Side-chain swaps in a minibinder against ribonuclease P protein component 2

Target, ribonuclease P protein component 2 from the DPANN group: MLSSSLREKRHYLALELLSEASLSQDQARNALQSAVKDFLGSAEAGTAGMQIIELKPLKEKGGKKYGLFVMRGILSINRKKVLKTRAALSLISEIGGKKASCTVLGVSGTLRALREKFLK

Starting binder, 89 residues: MGKAYIDVKHIIEEALRMIKGKDPQRVIKRLQKVLAEKRDEFIDPEQFERAFKIVERYLEKVDKEEDEEGKEDVLLELIVELGEELRRS

Modelled complex:
């Protein structure tokens, strides 16, 4: 019998991180993973099977927007956990002791549709 | 990001922690009360009004919801929408 995370279809979330300070890939990755784990709890986070598909600074303006550091990325998640994951991400308010936030730009069942509609 | 966003986010987290495992309707009711108590901490009074109307709408929605999983979804939707509103400033 397959686990629920292996049997469930995936949805993809396009996200945008804003931060007062520059973030390394590891800082951003850890912040996203911690936010989801803290909100869902270890067991449910495991079944959600969150995977970070990509996470990179915004190319225009050297990764800055209005004096803030900006990263954009894509998460893969068990489709049944999308709402809880969005809620968890919405509660991010700091990373590394500096003000930060995460906005979900959109959700899609395929990476192609996600990129076309919510990422350039 | 303004001070109001961070302060209200802490309020949301504290309310959730205080009532974890309780009826989502009671969580939303507590959030409404806490948000009202922090009215004067909003730099933009129109943002407060929009945030408060969001909470009111979700309180009505949760009252109409018949099952517990549906009520939980209403609470989660509120957290997402309220967070988006508060990040606008």
């Amino acid at each position: 019998m397959l686990s629920s995370s292996l049997r469930e279809k995936r949805h993809y979330l396009a996200l945008e991180l804003l931060s007062e300070a520059s973030l390394s890939q590891d800082q951003a990755r850890n912040a996203l993973q911690s936010a989801v784990k803290d909100f869902l709890g270890s067991a449910e986070a495991g079944t959600a099977g969150m995977q970070i598909i990509e996470l990179k600074p915004l190319k225009e303006k050297g990764g800055k927007k209005y004096g803030l550091f900006v990263m954009r990325g894509i998460l893969s998640i068990n489709r049944k956990k999308v709402l809880k994951t969005r809620a968890a991400l919405s509660l991010i308010s700091e990373i590394g002791g500096k003000k930060a936030s995460c906005t979900v730009l959109g959700v899609s069942g395929t990476l192609r549709a996600l990129r076309e509609k919510f990422l350039k | 990001m303004g001070k109001a966003y961070i302060d209200v986010k802490h309020i949301i987290e504290e309310a959730l922690r205080m009532i974890k495992g309780k009826d989502p309707q009671r969580v939303i009711k507590r959030l409404q009360k806490v948000l009202a108590e922090k009215r004067d901490e909003f730099i933009d009074p129109e943002q407060f009004e929009r945030a408060f109307k969001i909470v009111e709408r979700y309180l009505e929605k949760v009252d109409k919801e018949e099952d517990e999983e549906g009520k939980e979804d209403v609470l989660l939707e509120l957290i997402v929408e309220l967070g988006e509103e508060l990040r606008r400033s």

The site comprised a helical surface of the target (Phe39, Leu83, Lys84, Arg86, Ala87, Ser90, Leu91) and the adjoining loop and strand (Ile92, Ser93, Lys99 to Thr103). The binder's fourth helix lay on the helical surface, while its N-terminal loop and first helix covered target Leu91 to Ser93 and Lys99. All structures and binding outcomes were computed, and none was measured at the bench.

Each candidate was built on the baseline, the best design up to that point, and its swaps were discarded unless stated otherwise. Swapped residues belong to the binder and their contact partners to the target.

(1) Lysine 9 was swapped to arginine. In the first helix, Lys9 had rested against Leu91, Ile92 and Ser93 and hydrogen-bonded to Ser93. Relative to the baseline, predicted binding was essentially unchanged. Arg9 kept Leu91 and formed a salt bridge with Asp38 but left Ile92 and Ser93, so gain and loss may have cancelled.

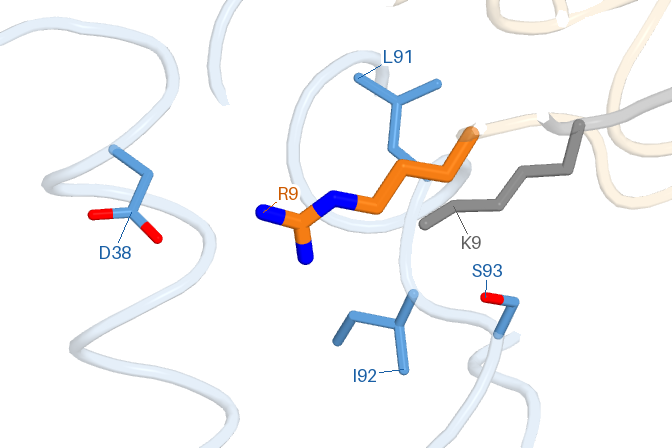
Lysine 9 to arginine is shown with target Asp38, Leu91, Ile92 and Ser93 (old side chain gray, new orange, target blue). In every panel, a dashed line is a polar contact in that particular model; the discussion ignores those that don't recur across predictions.

(2) The swaps were tyrosine 5 to proline, isoleucine 6 to valine, lysine 9 to arginine and aspartate 73 to glutamate. Tyr5 had touched Ser93 and hydrogen-bonded to the Ile92 backbone, Ile6 had met Lys99, Lys9 had covered Leu91 to Ser93, and Asp73 had met Leu83. The computed verdict was greatly reduced binding. The binder shifted, positions 5, 6 and 9 lost their hold, and Glu73 only grazed Leu83. Since Arg9 alone had been tolerated, the altered N-terminal loop was a plausible cause.

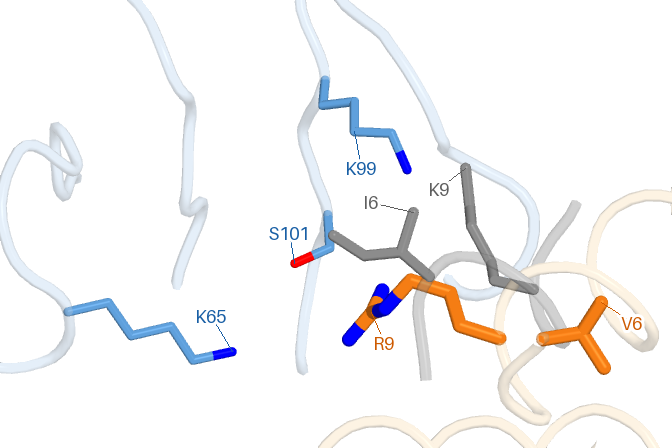
Lysine 9 to arginine and isoleucine 6 to valine appear near target Lys65, Lys99 and Ser101, with the old binder overlaid on the new pose.

(3) Lysine 9 and leucine 76 each went to glutamate, and glutamate 77 and glutamate 84 each to methionine. Besides the Lys9 contacts, this involved Leu76 against Phe39, Leu83 and Lys84, Glu77 against Leu83, and the salt bridge from Glu84 to Arg86. The set was predicted to be strongly affinity-reducing. No reliable placement of the binder emerged. A carboxylate on the nonpolar Phe39–Leu83 surface was probably costly, although no swap was isolated.

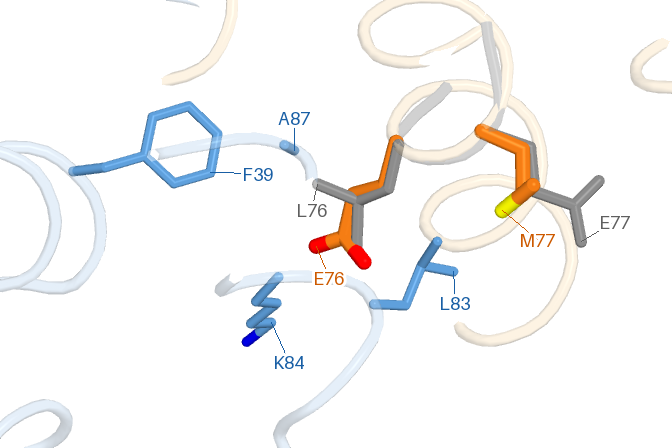
Leucine 76 to glutamate and glutamate 77 to methionine are superposed on the earlier pose, beside target Phe39, Leu83, Lys84 and Ala87.

(4) Serine 89, the last residue, which had no lasting target contact, became glutamine. The computed call was no real difference. Gln89 also stayed clear of the target, which probably explained the tolerance.

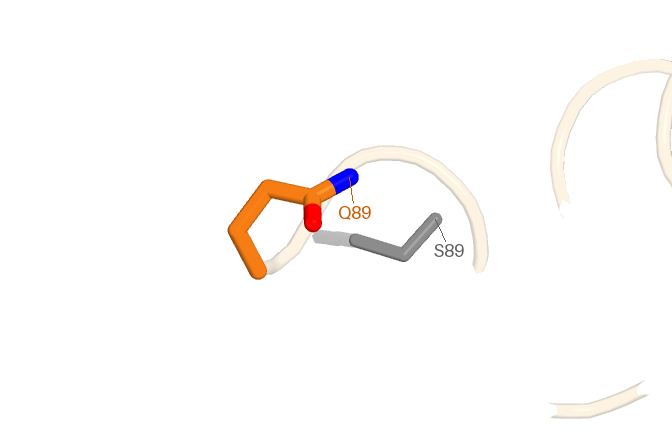
Serine 89 to glutamine is shown with no target residue near enough to draw.

(5) This candidate combined isoleucine 12 to leucine, aspartate 73 to glutamate, glutamate 84 to lysine and arginine 87 to histidine. Ile12 had touched Leu91, Asp73 had touched Leu83, and Glu84 had paired with Arg86. Arg87 had lain against Ser101 and hydrogen-bonded to Thr103 and the Ser90 and Cys102 backbones. The prediction was that these swaps would compromise binding. Leu12 and Glu73 kept their partners, but the salt bridge vanished and His87 retained only its packing on Ser101. The lost polar links were the likeliest reason.

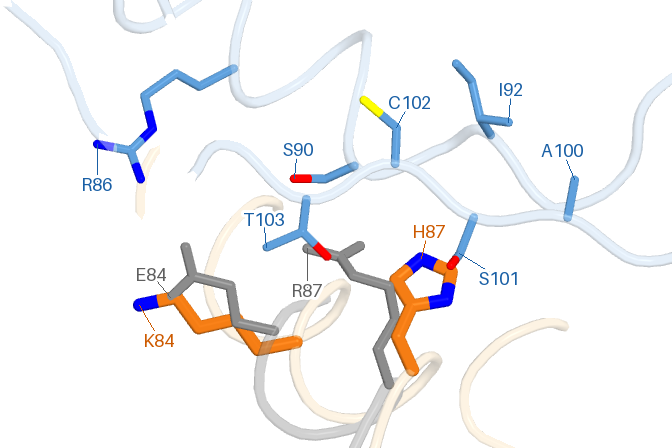
Arginine 87 to histidine and glutamate 84 to lysine face target Arg86, Ser90 and Ser101 to Thr103.

(6) Glutamate 77, which had leaned on Leu83 from the fourth helix, became serine. Modelled binding stayed about level with the baseline. The shorter Ser77 hardly reached Leu83, suggesting that this contact contributed little.

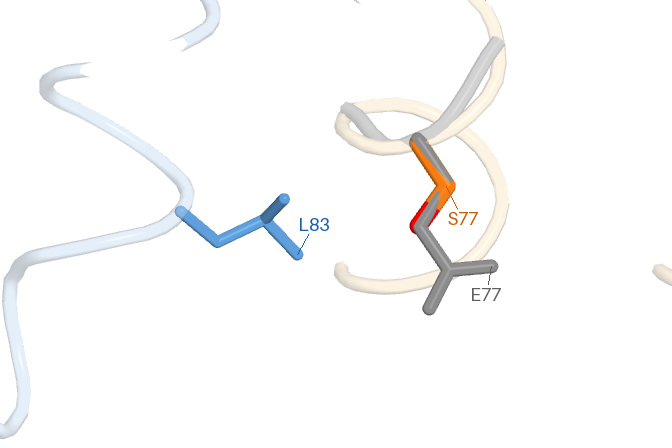
Glutamate 77 to serine is shown beside target Leu83.

(7) Glutamate 13 went to proline and glutamate 77 to aspartate. Glu13 had brushed Leu91, and Glu77 had touched Leu83. The predicted verdict was reduced binding. Asp77 still met Leu83, but Pro13 had no partner and binder Ile6 left Lys99. Proline lacks the amide hydrogen needed within a helix and may have distorted the first helix.

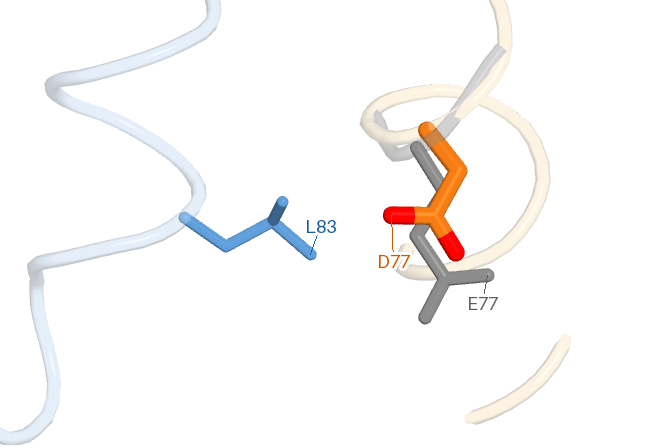
Glutamate 77 to aspartate is shown beside target Leu83.

(8) Leucine 76, seated against Phe39, Leu83 and Lys84, was swapped to lysine. This was annotated, by prediction, as severely affinity-reducing. The binder no longer had a dependable pose. Together with the glutamate of candidate 3, this suggested that the largely nonpolar seat accepted neither charge.

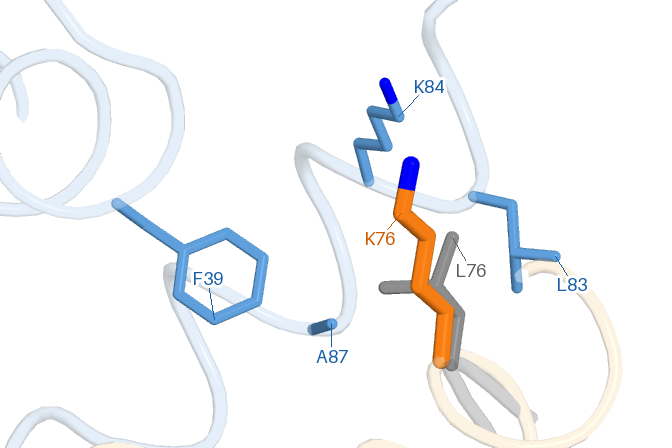
Leucine 76 to lysine is superposed on the earlier pose, among target Phe39, Leu83, Lys84 and Ala87.

(9) The swaps were histidine 10 to aspartate, valine 74 to isoleucine, valine 80 to isoleucine and serine 89 to glutamine. Only Val80 had held the target, at Arg86 and Ala87. The computed call was better, and all four swaps entered the baseline. Ile80 kept both partners, binder Leu76 now also reached Ala87, and the other new residues made no steady contact. Fuller packing around the small Ala87 may have helped, but Ile80 was not tested alone.

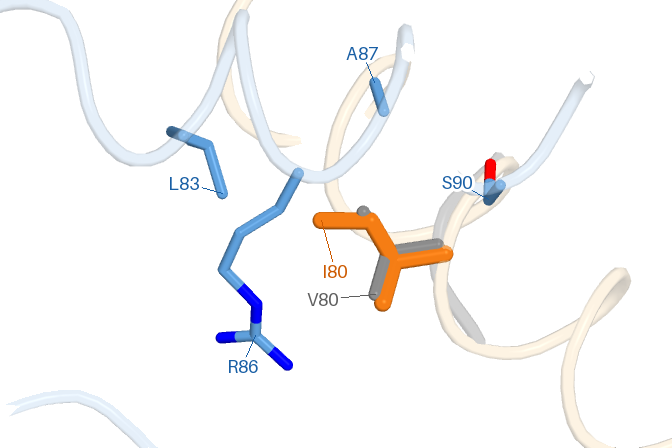
Valine 80 to isoleucine is shown with target Leu83, Arg86, Ala87 and Ser90.

(10) Tyrosine 5 and isoleucine 6 each became phenylalanine, glutamate 13 became arginine, and leucine 16 became valine. Ile6 had touched Lys99, Tyr5 had skimmed Ala100 and Ser101, and Glu13 and Leu16 had skimmed Leu91. These swaps were expected to leave binding largely untouched. Both phenylalanines met Ser93, Phe6 kept Lys99, Val16 reached Phe39, and Arg13 hydrogen-bonded to Ser93 and the Leu91 backbone. The contacts did not explain the lack of a gain.

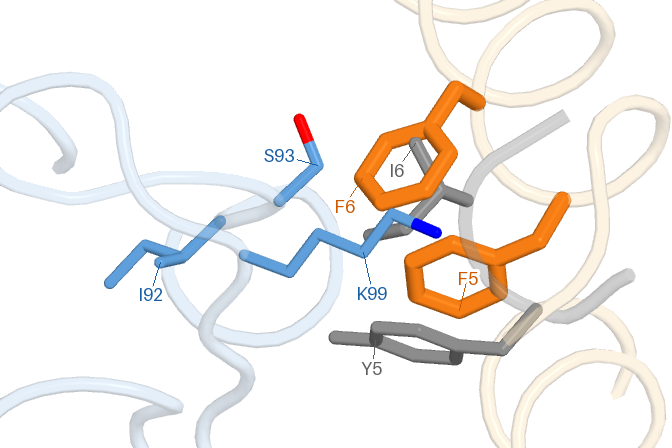
Isoleucine 6 and tyrosine 5, each to phenylalanine, appear near target Ile92, Ser93 and Lys99, with the old binder overlaid on the new pose.

(11) Glutamate 13, in marginal contact with Leu91, was shortened to aspartate. Against the baseline, predicted binding held roughly steady. Asp13 fell short of the target, and apparently there had been little to lose.

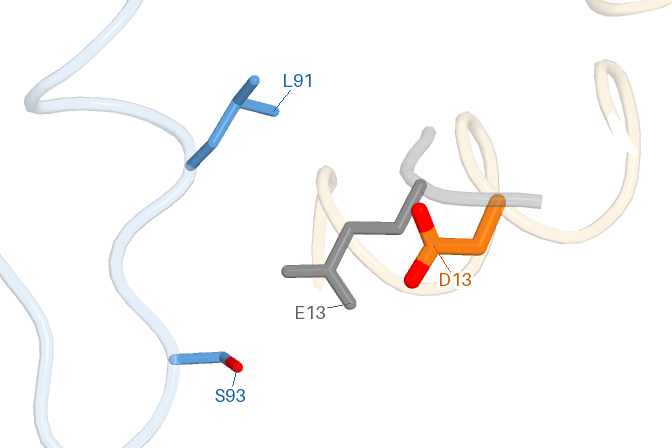
Glutamate 13 to aspartate is shown near target Leu91 and Ser93.

(12) Arginine 88, in the C-terminal loop and without a stable partner, was swapped to leucine. The computed verdict was improved binding, and Leu88 was carried forward. The pose shifted, and Leu88 settled among Leu18, Ser19, Leu68, Lys99 and Ala100, with a backbone hydrogen bond to Ser101. Burying a nonpolar side chain in this patch likely outweighed the loss of the hydrogen bond from binder Arg87 to the Ser90 backbone.

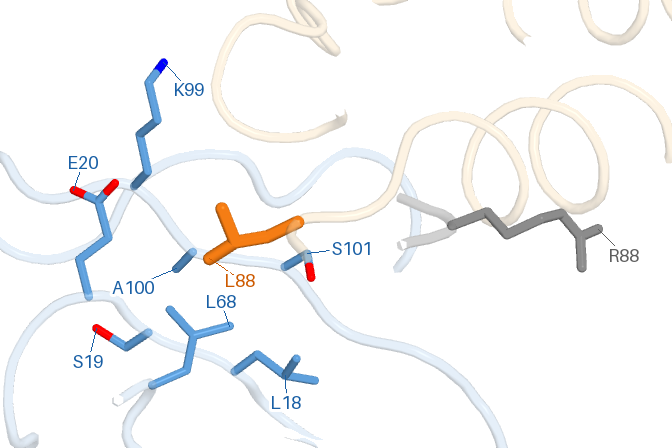
Arginine 88 to leucine appears among target Leu18, Ser19, Leu68, Lys99, Ala100 and Ser101, with the old binder overlaid on the new pose.

(13) Lysine 9 went to arginine and glutamate 13 to lysine. In this baseline Lys9 only grazed Ser93, and Glu13 had no regular contact. The pair was predicted to be affinity-enhancing and joined the baseline. Arg9 lay against Leu91 and Ser93 and hydrogen-bonded to the Ile92 and Ala100 backbones. Lys13 rested on Leu91 and hydrogen-bonded to its backbone and to Ser93. Binder Asp10 also bonded to Ser93, and binder Leu16 reached Phe39. Long hydrogen-bond donors plausibly suited the loop's exposed carbonyls, though the lack of gain in candidates 1 and 10 suggested a need for this pairing or the shifted pose.

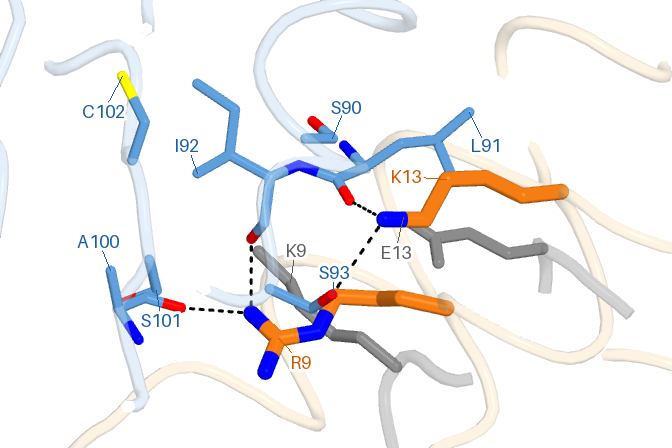
Lysine 9 to arginine and glutamate 13 to lysine face target Leu91, Ile92, Ser93 and Ala100.

(14) The swaps were lysine 13 to alanine, glutamate 77 to tyrosine, isoleucine 80 to leucine and leucine 88 to tyrosine. Lys13 had held Leu91 and Ser93, Glu77 had brushed Leu83, Ile80 had met Arg86 and Ala87, and Leu88 had filled the Leu18–Leu68 patch. The computed call was much worse. Tyr77 packed against Leu83 and Leu80 kept its partners, but Ala13 and Tyr88 were disengaged. Losing both attachments probably accounted for much of the decline.

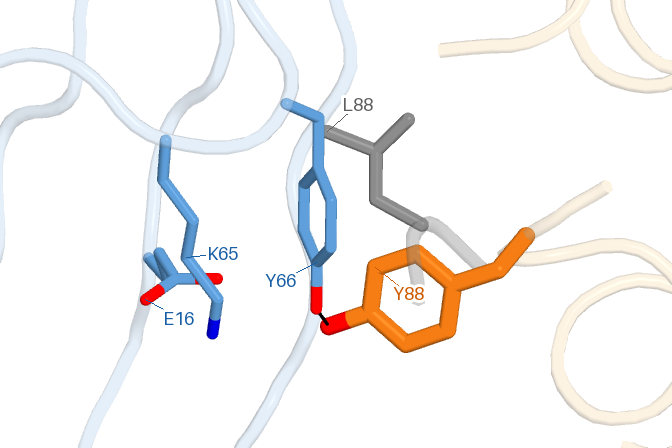
Leucine 88 to tyrosine appears near target Glu16, Lys65 and Tyr66, with the old binder overlaid on the new pose.

(15) Glutamate 60 became lysine and aspartate 73 became glutamate. Glu60, in the third helix, had not engaged the target, while Asp73 had touched Leu83. Binding was expected to be scarcely affected. Lys60 stayed out of the interface and Glu73 kept Leu83, presumably leaving the fit much as before.

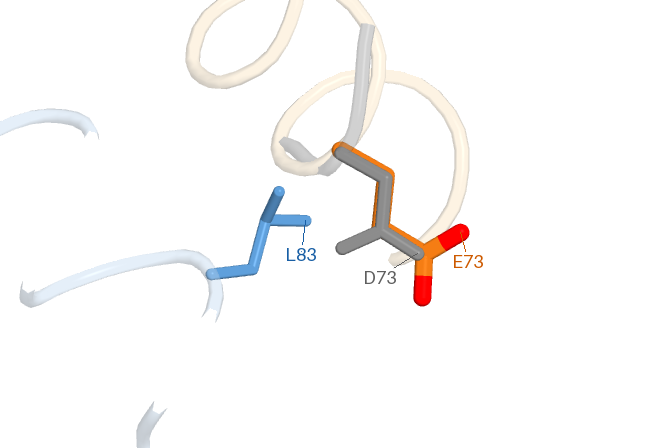
Aspartate 73 to glutamate is shown beside target Leu83.

(16) Leucine 88, the occupant of the Leu18–Leu68 patch, was swapped to isoleucine. Predicted binding remained close to that of the baseline. Ile88 reproduced the packing and the backbone bond to Ser101, and binder Arg9 added a hydrogen bond to Ser101. The patch appeared to accept either shape at this size.

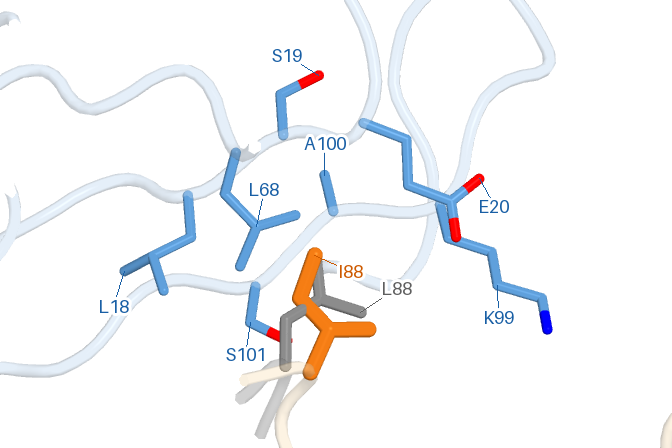
Leucine 88 to isoleucine sits among target Leu18, Ser19, Leu68, Lys99, Ala100 and Ser101.

(17) Isoleucine 80, against Arg86 and Ala87, went to tyrosine, and leucine 88, in the Leu18–Leu68 patch, went to valine. The modelled verdict was sharply reduced binding. Tyr80 hydrogen-bonded to Arg86 but left Ala87, and Val88 lost the patch. Binder Asp73 and Leu76 also parted from Leu83 and Ala87, respectively. The ring may have pushed the helix away, valine may have been too short, or both.

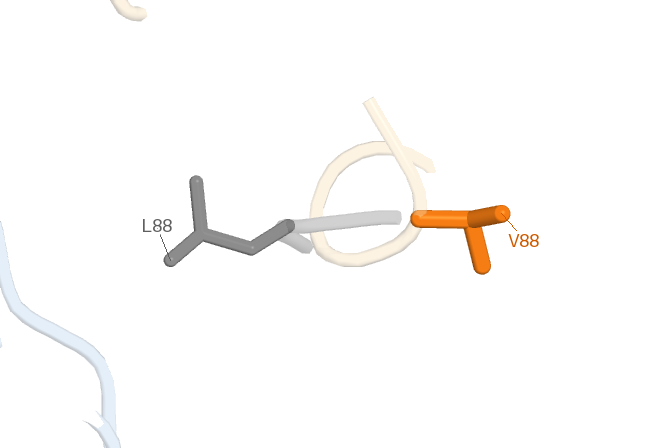
Leucine 88 to valine is shown with the old binder overlaid on the new pose and no target residue near enough to draw.

(18) Glutamate 72 became tyrosine and leucine 88 became glutamate. Glu72 had formed a salt bridge with Lys84, and Leu88 had occupied the Leu18–Leu68 patch. The pair was computed to be affinity-reducing. Neither new residue held the target. Tyrosine could not replace the charge pairing, and a carboxylate was probably ill suited to the leucine-lined patch.

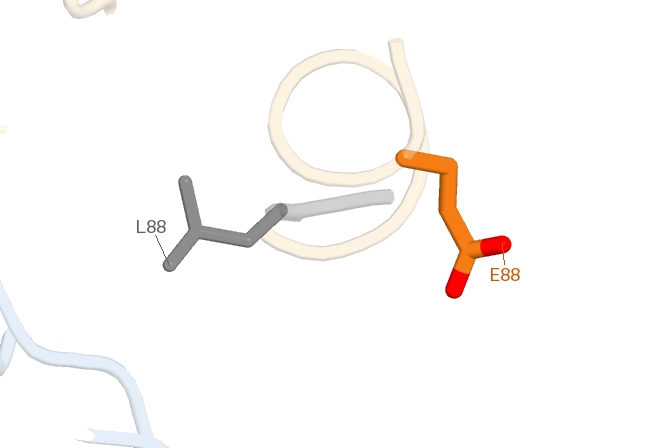
Leucine 88 to glutamate is shown with the old binder overlaid on the new pose and no target residue within drawing range.

(19) The swaps were arginine 9 to alanine, isoleucine 12 to tyrosine, isoleucine 80 to threonine and leucine 88 to tyrosine. Arg9 had held Leu91 to Ser93 and Ala100, Ile12 had touched Leu91, Ile80 had met Arg86 and Ala87, and Leu88 had filled its patch. The predicted call was far worse. Tyr12 kept Leu91, and Thr80 traded its packing for a hydrogen bond to the Ala87 backbone. Tyr88 stayed in the patch this time, exchanging Leu18 and Ser19 for Glu20. Ala9 touched nothing, and binder Asp10 and Lys13 lost Ser93 and Leu91, respectively, so a loosened first helix likely contributed.

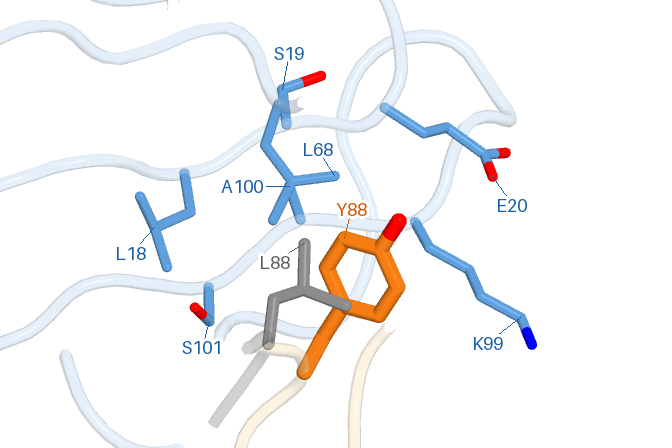
Leucine 88 to tyrosine sits near target Leu18, Glu20, Leu68, Lys99, Ala100 and Ser101.

The best design overall was candidate 13, which had a confidently modelled interface and was predicted to bind far better than the starting binder. It carried the new residues Arg9, Asp10, Lys13, Ile74, Ile80, Leu88 and Gln89.

Final binder: MGKAYIDVRDIIKEALRMIKGKDPQRVIKRLQKVLAEKRDEFIDPEQFERAFKIVERYLEKVDKEEDEEGKEDILLELIIELGEELRLQ

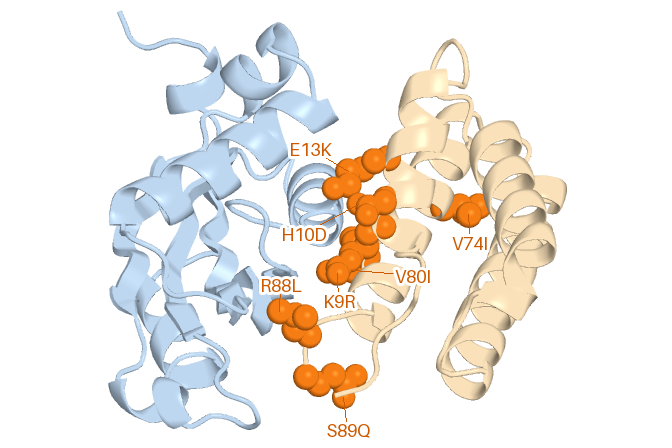
The final complex is shown with the target pale blue, the binder pale orange and side chains that differ from the start as orange spheres.

The predictions favored a binder attached in three places. On the fourth helix, they favored aliphatic residues (Leu76, Ile79 and Ile80) over target Phe39, Leu83, Ala87 and Leu91, bordered by binder Glu72 paired with target Lys84. On the first helix, they favored the long donors Arg9 and Lys13 together, reaching the target's Leu91–Ser93 loop, supported by binder Asp10 at Ser93, Ile12 at Leu91 and Leu16 at Phe39. In the tail, they favored leucine or isoleucine at position 88, set against target Leu18, Leu68 and Ala100. Binder positions 60, 73, 77 and 89 tolerated some substitution.

The clearest thing to avoid was a charge at binder position 76. Other warnings came only from combined swaps and were less certain: proline at 5 or 13, alanine at 9 or 13, loss of the acid at 72, leucine, tyrosine or threonine at 80, and valine, tyrosine or glutamate at 88.